Target, the arginine repressor from Gammaproteobacteria: MTQAKLLAAFKALLKEERYGSQGEIVEALKQQGFSNVSQSKVSRMLSKHGAVRTRNAKQEMVYCLPAEISVPSAKAPLNQLVLDIQHNDVMVIIRTSPGAAQLIARLLDSVGKKEGVLGTIAGDDTIFIAPLKVSEIDFTLEKVKSLFEAHSVVPDNAE

Starting binder, a nanobody numbered sequentially along its chain: QVQLQESGGGLVQAGGSLRLSCAASGNISSIRSMGWYRQAPGKEREFVAGIYKTRTYYADSVKGRFTISRDNAKNTVYLQMNSLKPEDTAVYYCAAFPRGSISSYWGQGTQVTVSS

Backbone model:
């Protein structure tokens, strides 16, 4: 068995969106003939390839590869991953689908200080965004919201 | 509800000046900050200038040329645009941001065209 064949089988399993535990992934790989695979190996492969947990069509939390989750651009519709955007006059807070916060936070860091974002901290489903200056929080919030509106100038008056 | 009405747009030659106005009506006491945004054809809406209390903020591309100001007696925000360039051609939108809400209010926009 080559490393390339193992990696391909692993990626195929995650594409099925049916496996919620590392043990399940290990057993599925063993049934495909990869008898030497360990949970330690699977854990390292999940981490190395950026696997995330998400809800499948049956509402089960499963591992998947974010092959369709690229670094977001202002033209990409991302509202399915972003559940809520609020601020408390000091920080902007984003709630996301489970496992999506780290990916979205990397986009926000690429926007940077020139767009009013000093930095971000992301957990599993929550992002805290520090504005460059607190007095600019309204303009920072509007910038963050625009990243998830697919780059249209749509007045909020309709909402 | 807050209604915003922009005025003062038009055609001007490069190097010229325009003054945009944004009159606010309705529940204006809830507004924390106001700003100007612009959108050129084929481009994303971008921040131009903002005002919060006495503090003003400007995009780098307009610093030194544009000035935002506020007349609280008239509930009106102004954008003085000097040394205009063809790159300033866009629809200019007034925005208002209420206290305690993530919603924002927007005007209908006013066209500014700067000819070379």
């Amino acid at each position: 068995m080559t490393q390339a064949k193992l990696l391909a089988a692993f990626k195929a399993l995650l594409k099925e969106e049916r496996y919620g535990s590392q043990g399940e992934i290990v057993e599925a790989l063993k049934q495909q003939g990869f008898s030497n695979v360990s949970q330690s190996k699977v854990s390292r492969m999940l981490s190395k390839h950026g696997a995330v947990r998400t809800r499948n069509a049956k509402q089960e939390m499963v591992y998947c590869l974010p092959a369709e989750i690229s670094v977001p651009s202002a033209k990409a519709p991302l509202n399915q991953l972003v559940l809520d955007i609020q601020h408390n006059d000091v920080m902007v807070i984003i709630r996301t689908s489970p496992g999506a916060a780290q990916l979205i936070a990397r986009l926000l860091d690429s926007v940077g200080k020139k767009e009013g974002v000093l930095g971000t901290i992301a957990g599993d489903d929550t992002i805290f965004i520090a504005p460059l200056k607190v007095s600019e929080i309204d303009f920072t919030l509007e910038k963050v919201k625009s990243l998830f509106e697919a780059h249209s100038v749509v007045p909020d008056n309709a909402e | 509800q807050v209604q915003l009405q922009e005025s003062g747009g038009g055609l001007v030659q490069a190097g010229g000046s325009l003054r945009l106005s944004c009159a606010a009506s309705g529940n204006i006491s809830s507004i924390r900050s106001m700003g100007w945004y612009r959108q050129a054809p084929g481009k994303e809406r971008e921040f131009v200038a903002g005002i919060y209390k006495t503090r003003t903020y400007y995009a780098d591309s307009v610093k030194g040329r544009f000035t935002i100001s506020r007349d609280n007696a008239k509930n009106t925000v102004y954008l003085q645009m000097n040394s205009l360039k063809p790159e300033d051609t866009a629809v200019y939108y007034c925005a208002a941001f209420p206290r305690g809400s993530i919603s924002s209010y927007w005007g209908q926009g006013t066209q500014v065209t700067v000819s070379s």

The site centers on a target helix where F139 sits among the acidic D138 and E142, flanked by a strand carrying Q86 and H87 and by nearby loops. Binder F47 and F97 lie against target F139, while binder R32 and R45 form salt bridges to the acidic surface. All structures and outcomes here are computed, and none has been measured. Each variant is made from the reference, the best design so far.

## Variant 1

Problem: True or false: S33G favors predicted binding over the starting design.

Solution: False; it is predicted to disfavor binding. In CDR1, S33 hydrogen-bonds to target D138. Glycine lacks the hydroxyl, which may explain why the variant has no reliable pose.

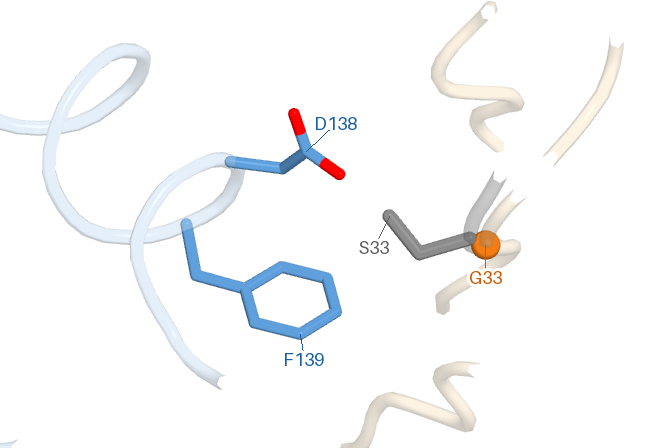
S33G laid onto the reference pose, with the old residue gray, the new one orange and target D138 and F139 blue. Dashes in these pictures mark polar contacts in a single prediction; the text follows the consensus of the predictions, so the two can differ.

## Variant 2

Problem: Should I102N be avoided?

Solution: No, it boosts predicted binding and enters the reference. In CDR3, I102 touches target Q86 and L141, and its backbone hydrogen-bonds to target K145. Asparagine keeps the Q86 and K145 contacts but trades L141 for a hydrogen bond to the target's H87 backbone. An amide plausibly suits this strand's available backbone, although binder E44 loses its bond to target H151.

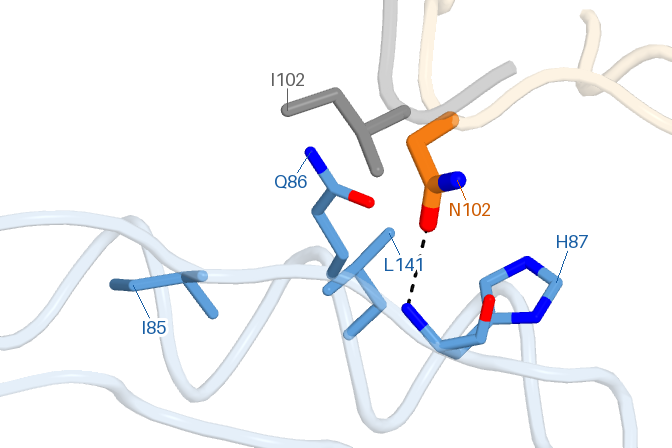
I102N beside target Q86, H87 and L141.

## Variant 3

Problem: What would you expect from Y57S with P98L?

Solution: Expect stronger binding; both mutations carry forward. In CDR2, Y57 hydrogen-bonds to target S135 and rests on E136 and F139, whereas the smaller serine touches and hydrogen-bonds to E136. CDR3 position 98 makes no lasting contact either way.

Elsewhere, binder N102 gains packing against target H87 and L141 but loses its K145 bond. Binder S33 loses packing against target D138, and binder R55 its bond to target S135. Neither mutation can be credited alone.

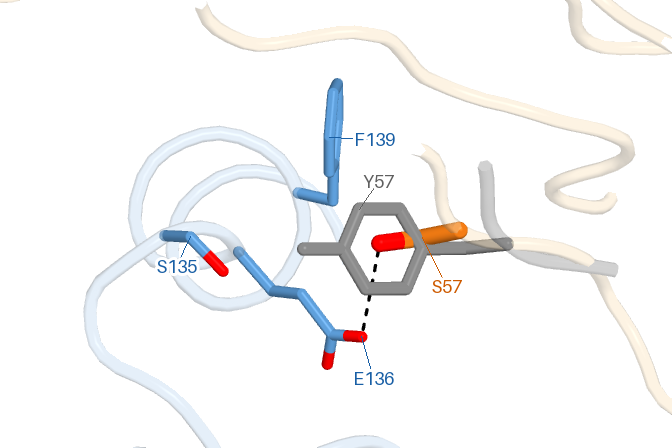
Y57S beside target S135, E136 and F139.

## Variant 4

Problem: Explain whether T54E gains or loses affinity.

Solution: Neither; predicted affinity is about the same, and the reference stands. Neither side chain at this CDR2 position steadily touches the target, which probably lets it tolerate the charge here.

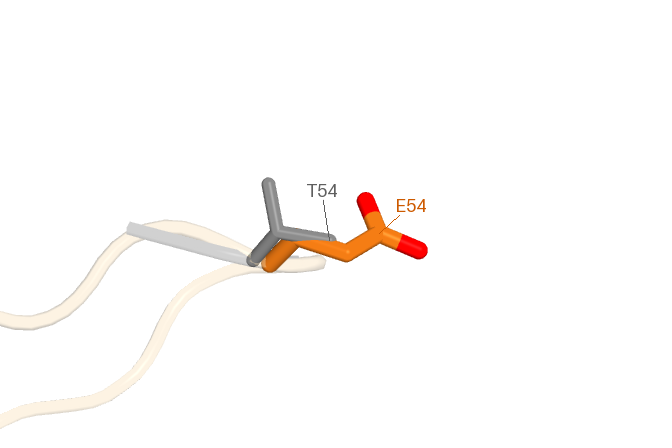
T54E, with no target residue close enough to draw.

## Variant 5

Problem: Is S30I with F97H an upgrade?

Solution: No, more of a predicted sidegrade, and it is not kept. CDR1 position 30 stays out of steady contact. In CDR3, histidine lies against target D138, F139 and E142 as phenylalanine does, suggesting that another flat ring can serve. Binder F47 also gains contact with target K143.

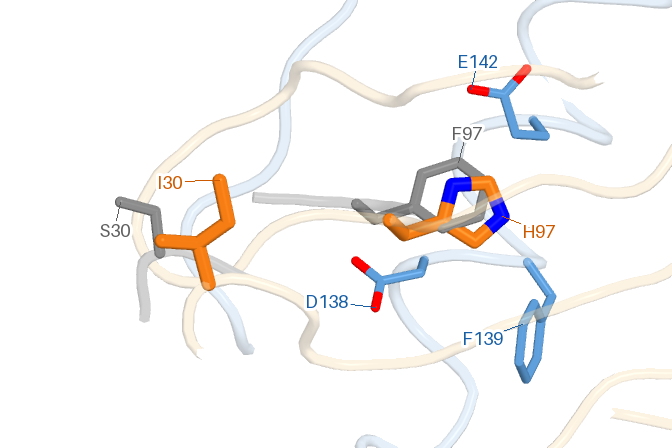
F97H and S30I, with target D138, F139 and E142.

## Variant 6

Problem: True or false: G35H with Y105R favors predicted binding.

Solution: False; predicted binding falls sharply, with no dependable pose. In the reference, G35 in CDR1 grazes target F139, and Y105 in CDR3 rests on target N157. Histidine may crowd F139, though the mutations are not separated.

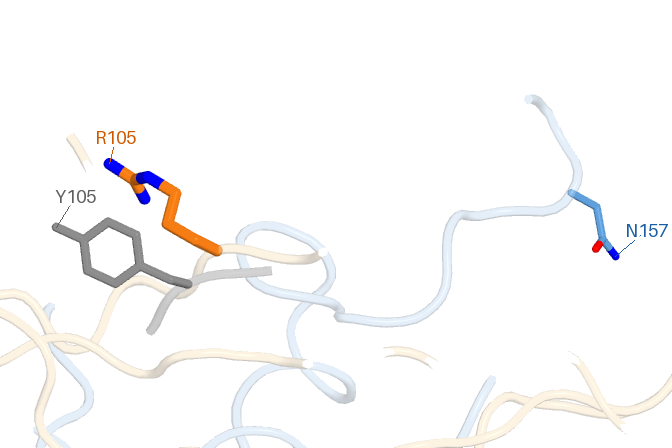
Y105R beside target N157.

## Variant 7

Problem: Should F97Y with Y105L be avoided?

Solution: Yes, predicted binding drops. Binder Y97 retains target D138 and F139 but loses E142, and leucine at 105 gives up the contact with target N157. The added hydroxyl may fit poorly against the helix, or leucine may lack the reach.

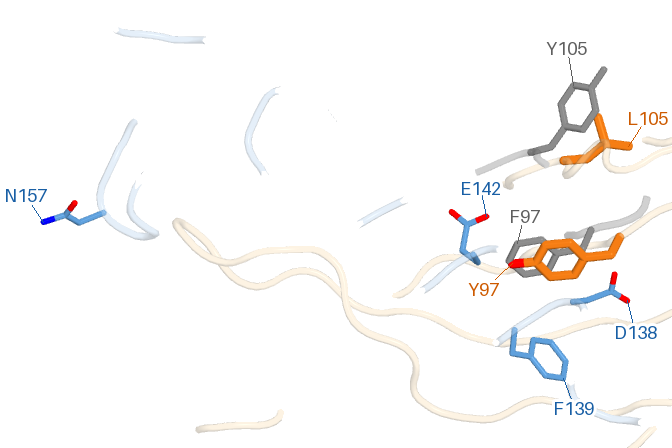
F97Y and Y105L, with target D138, F139, E142 and N157.

## Variant 8

Problem: What would you expect from S33I, S57D and F97L together?

Solution: Expect much weaker binding; no convincing pose emerges. Isoleucine removes the hydroxyl that bonds to target D138, aspartate brings like charge toward target E136, and leucine removes the ring lying on the helix. Any of these could contribute.

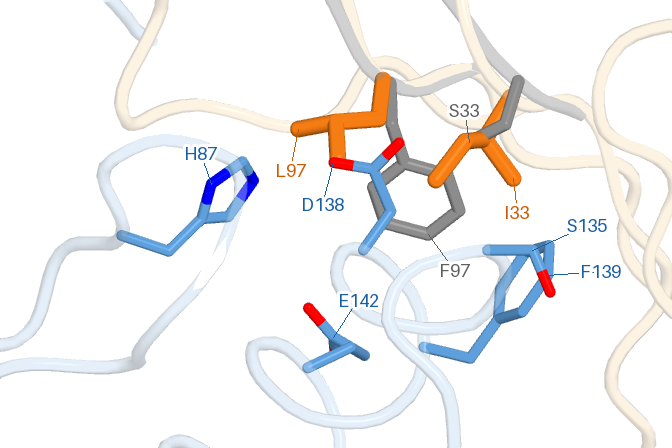
F97L and S33I laid onto the reference pose, near target D138, F139 and E142.

## Variant 9

Problem: Explain whether S57G with S104A gains or loses affinity.

Solution: It loses much of its predicted affinity, and its pose is uncertain. Glycine cannot reproduce serine's side-chain bond to target E136 and may loosen CDR2. In CDR3, S104 only brushes target E142, N157 and A158. These modest contacts do not fully explain the loss.

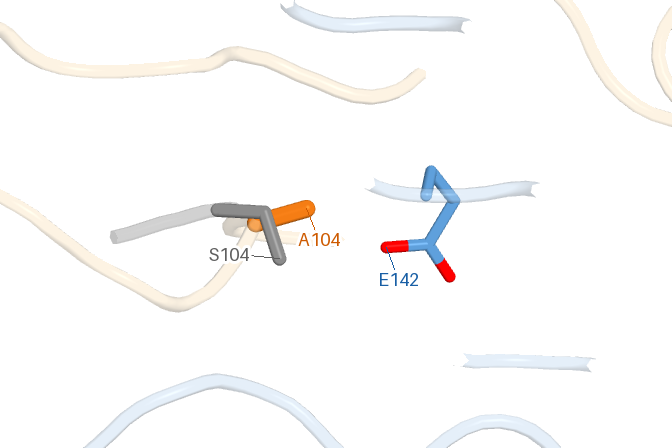
S104A beside target E142.

## Variant 10

Problem: Is combining G50R, I51V and S103V an upgrade?

Solution: No, a large predicted downgrade, without a reliable pose. G50 and I51 in CDR2 skim target F139, while S103 in CDR3 has no steady partner. Arginine may be too bulky for the space glycine leaves, but its effect is not isolated.

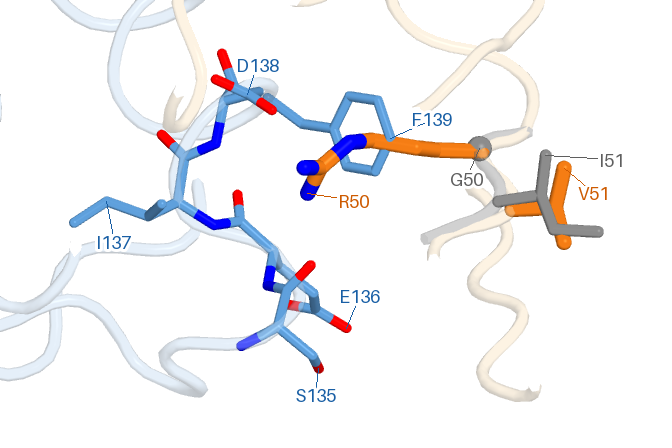
G50R and I51V laid onto the reference pose, near target S135 through F139.

## Variant 11

Problem: True or false: G35P with Y105E favors predicted binding.

Solution: False; computed binding is far weaker, and the pose is unresolved. Proline may distort the binder backbone beside target F139. Glutamate replaces the ring against target N157 and adds negative charge near an already acidic surface.

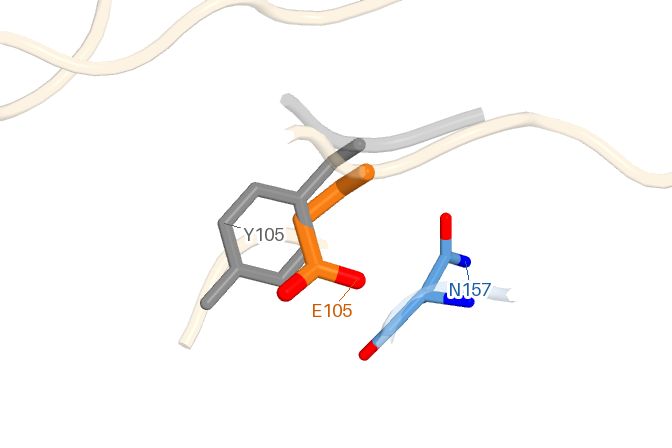
Y105E laid onto the reference pose, beside target N157.

## Variant 12

Problem: Should the combination of G50L, S103R and S104F be avoided?

Solution: Yes, predicted binding drops steeply, leaving no trustworthy pose. Each mutation enlarges a small residue that has little or no target contact. Crowding is plausible, particularly between binder position 50 and target F139, or binder position 104 and target E142.

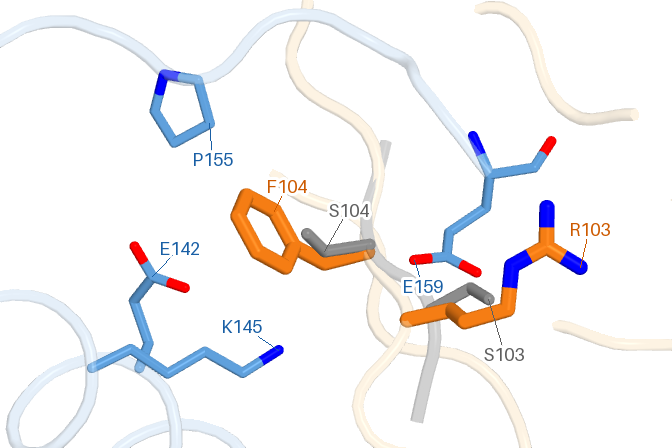
S104F and S103R laid onto the reference pose, near target E142, K145, P155 and E159.

## Variant 13

Problem: What would you expect from S33G, M34E and F97Y together?

Solution: Expect far weaker binding, with no settled pose. S33G, already unfavorable alone, removes the hydroxyl facing target D138, and F97Y alters the ring on the helix. Binder M34 hardly reaches target F139, but this position usually points into the nanobody core, where a charge could be disruptive.

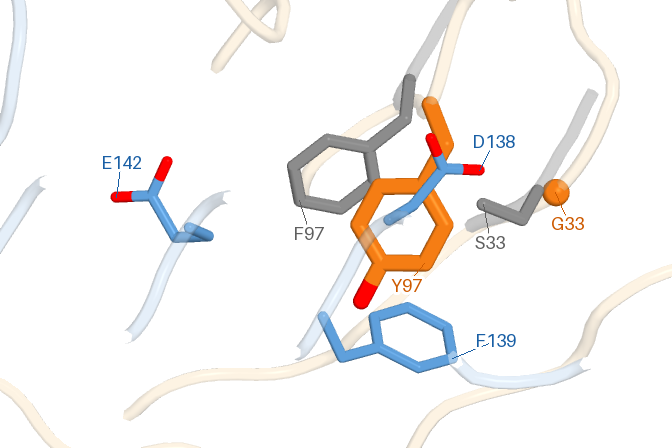
F97Y and S33G laid onto the reference pose, near target D138, F139 and E142.

## Variant 14

Problem: Explain whether combining R55S, S57V and Y105R gains or loses affinity.

Solution: It gains predicted affinity and replaces variant 3 as the reference. In CDR2, S55 gives up most of arginine's contact with target S135. Binder V57 loses the hydrogen bond to target E136 but lies against both E136 and F139. Binder R105 keeps contact with target N157 and adds a hydrogen bond to its backbone; its charge may also suit the acidic site. With arginine acceptable here, G35H becomes the likelier cause of the loss in variant 6.

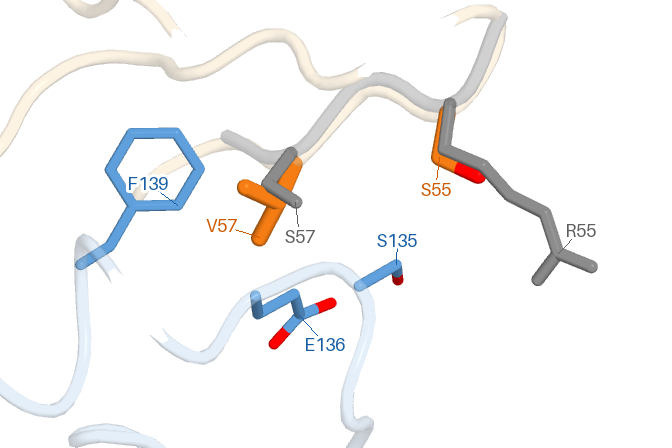
S57V and R55S beside target S135, E136 and F139.

## Variant 15

Problem: Is combining T54E, F97H and R105Y an upgrade?

Solution: No, a large predicted downgrade. Binder E54 has no steady partner, and H97 preserves the helix contacts. Binder Y105 loses the bond to the target's N157 backbone and only grazes N157 and A158, which may account for part of the drop.

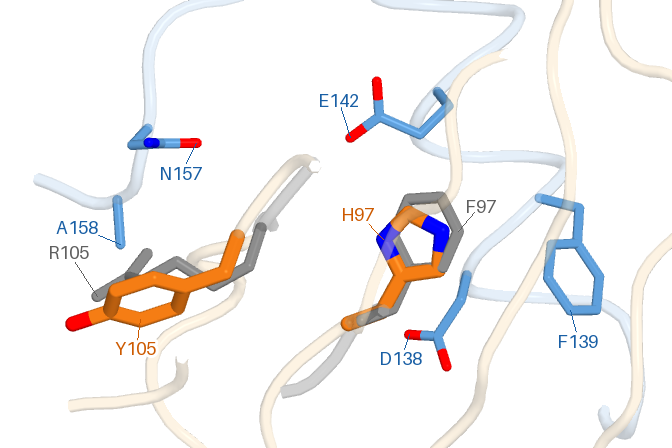
F97H and R105Y, with target D138, F139, E142, N157 and A158.

## Variant 16

Problem: True or false: F97H with R105Y, leaving T54 intact, favors predicted binding.

Solution: False; predicted binding is weaker than the reference's. Binder H97 keeps the helix contacts, while Y105 touches target N157 and bonds to the A158 backbone instead. Binder S104 gains hydrogen bonds to target E142 and A158, and binder W106 gains contact with target N157, so contacts alone do not explain the decline.

Since F97H is tolerated in variant 5, losing arginine is the likelier cause. The steeper fall in variant 15 suggests that T54E carries a cost in this background.

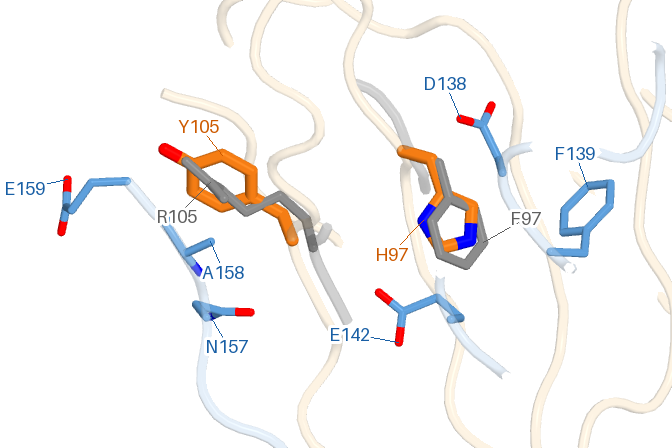
F97H and R105Y, with target D138, F139, E142 and N157 through E159.

## Variant 17

Problem: Should V57S be avoided?

Solution: Not necessarily; it is predicted to be about neutral, and the reference stands. Serine exchanges valine's contact with target F139 for a hydrogen bond to target E136, apparently an even trade. The gain in variant 14 therefore probably comes from Y105R, R55S or both.

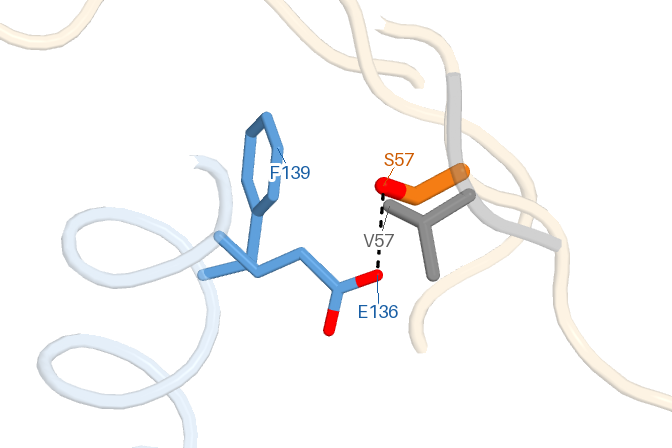
V57S beside target E136 and F139.

## What the target wants

The best design is variant 14, carrying R55S, Y57V, P98L, I102N and Y105R relative to the start. Its predicted binding is far better, with moderate confidence in the modelled interface.

Final sequence: QVQLQESGGGLVQAGGSLRLSCAASGNISSIRSMGWYRQAPGKEREFVAGIYKTSTVYADSVKGRFTISRDNAKNTVYLQMNSLKPEDTAVYYCAAFLRGSNSSRWGQGTQVTVSS

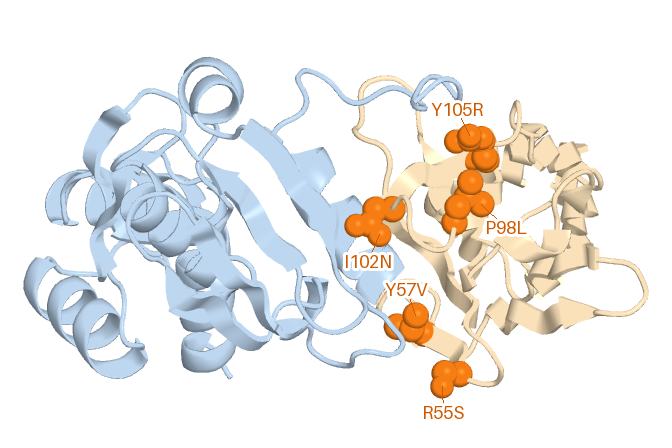
The final complex, with the target pale blue, the binder pale orange and the mutated side chains as orange spheres.

The predictions favor aromatic packing on the target helix, surrounded by polar and positive partners. Binder F47 and F97 cover target F139, while binder Y37 and W106 meet target E142. Binder R32 pairs with target D89 and D138, and binder R45 with target E142 and E149. Of these binder positions, only 97 is varied, and it appears to accept phenylalanine or histidine.

Around that core, the predictions favor serine at 33 for target D138, asparagine at 102 for the target's H87 backbone, valine or serine at 57 beside target E136, and probably arginine at 105 for the target's N157 backbone.

They disfavor glycine at binder position 33. On the less certain evidence of combined mutations, they also disfavor replacing binder G35 or G50 beside target F139, changing binder S104, placing tyrosine or leucine at 97, and adding acidic side chains near this acidic site.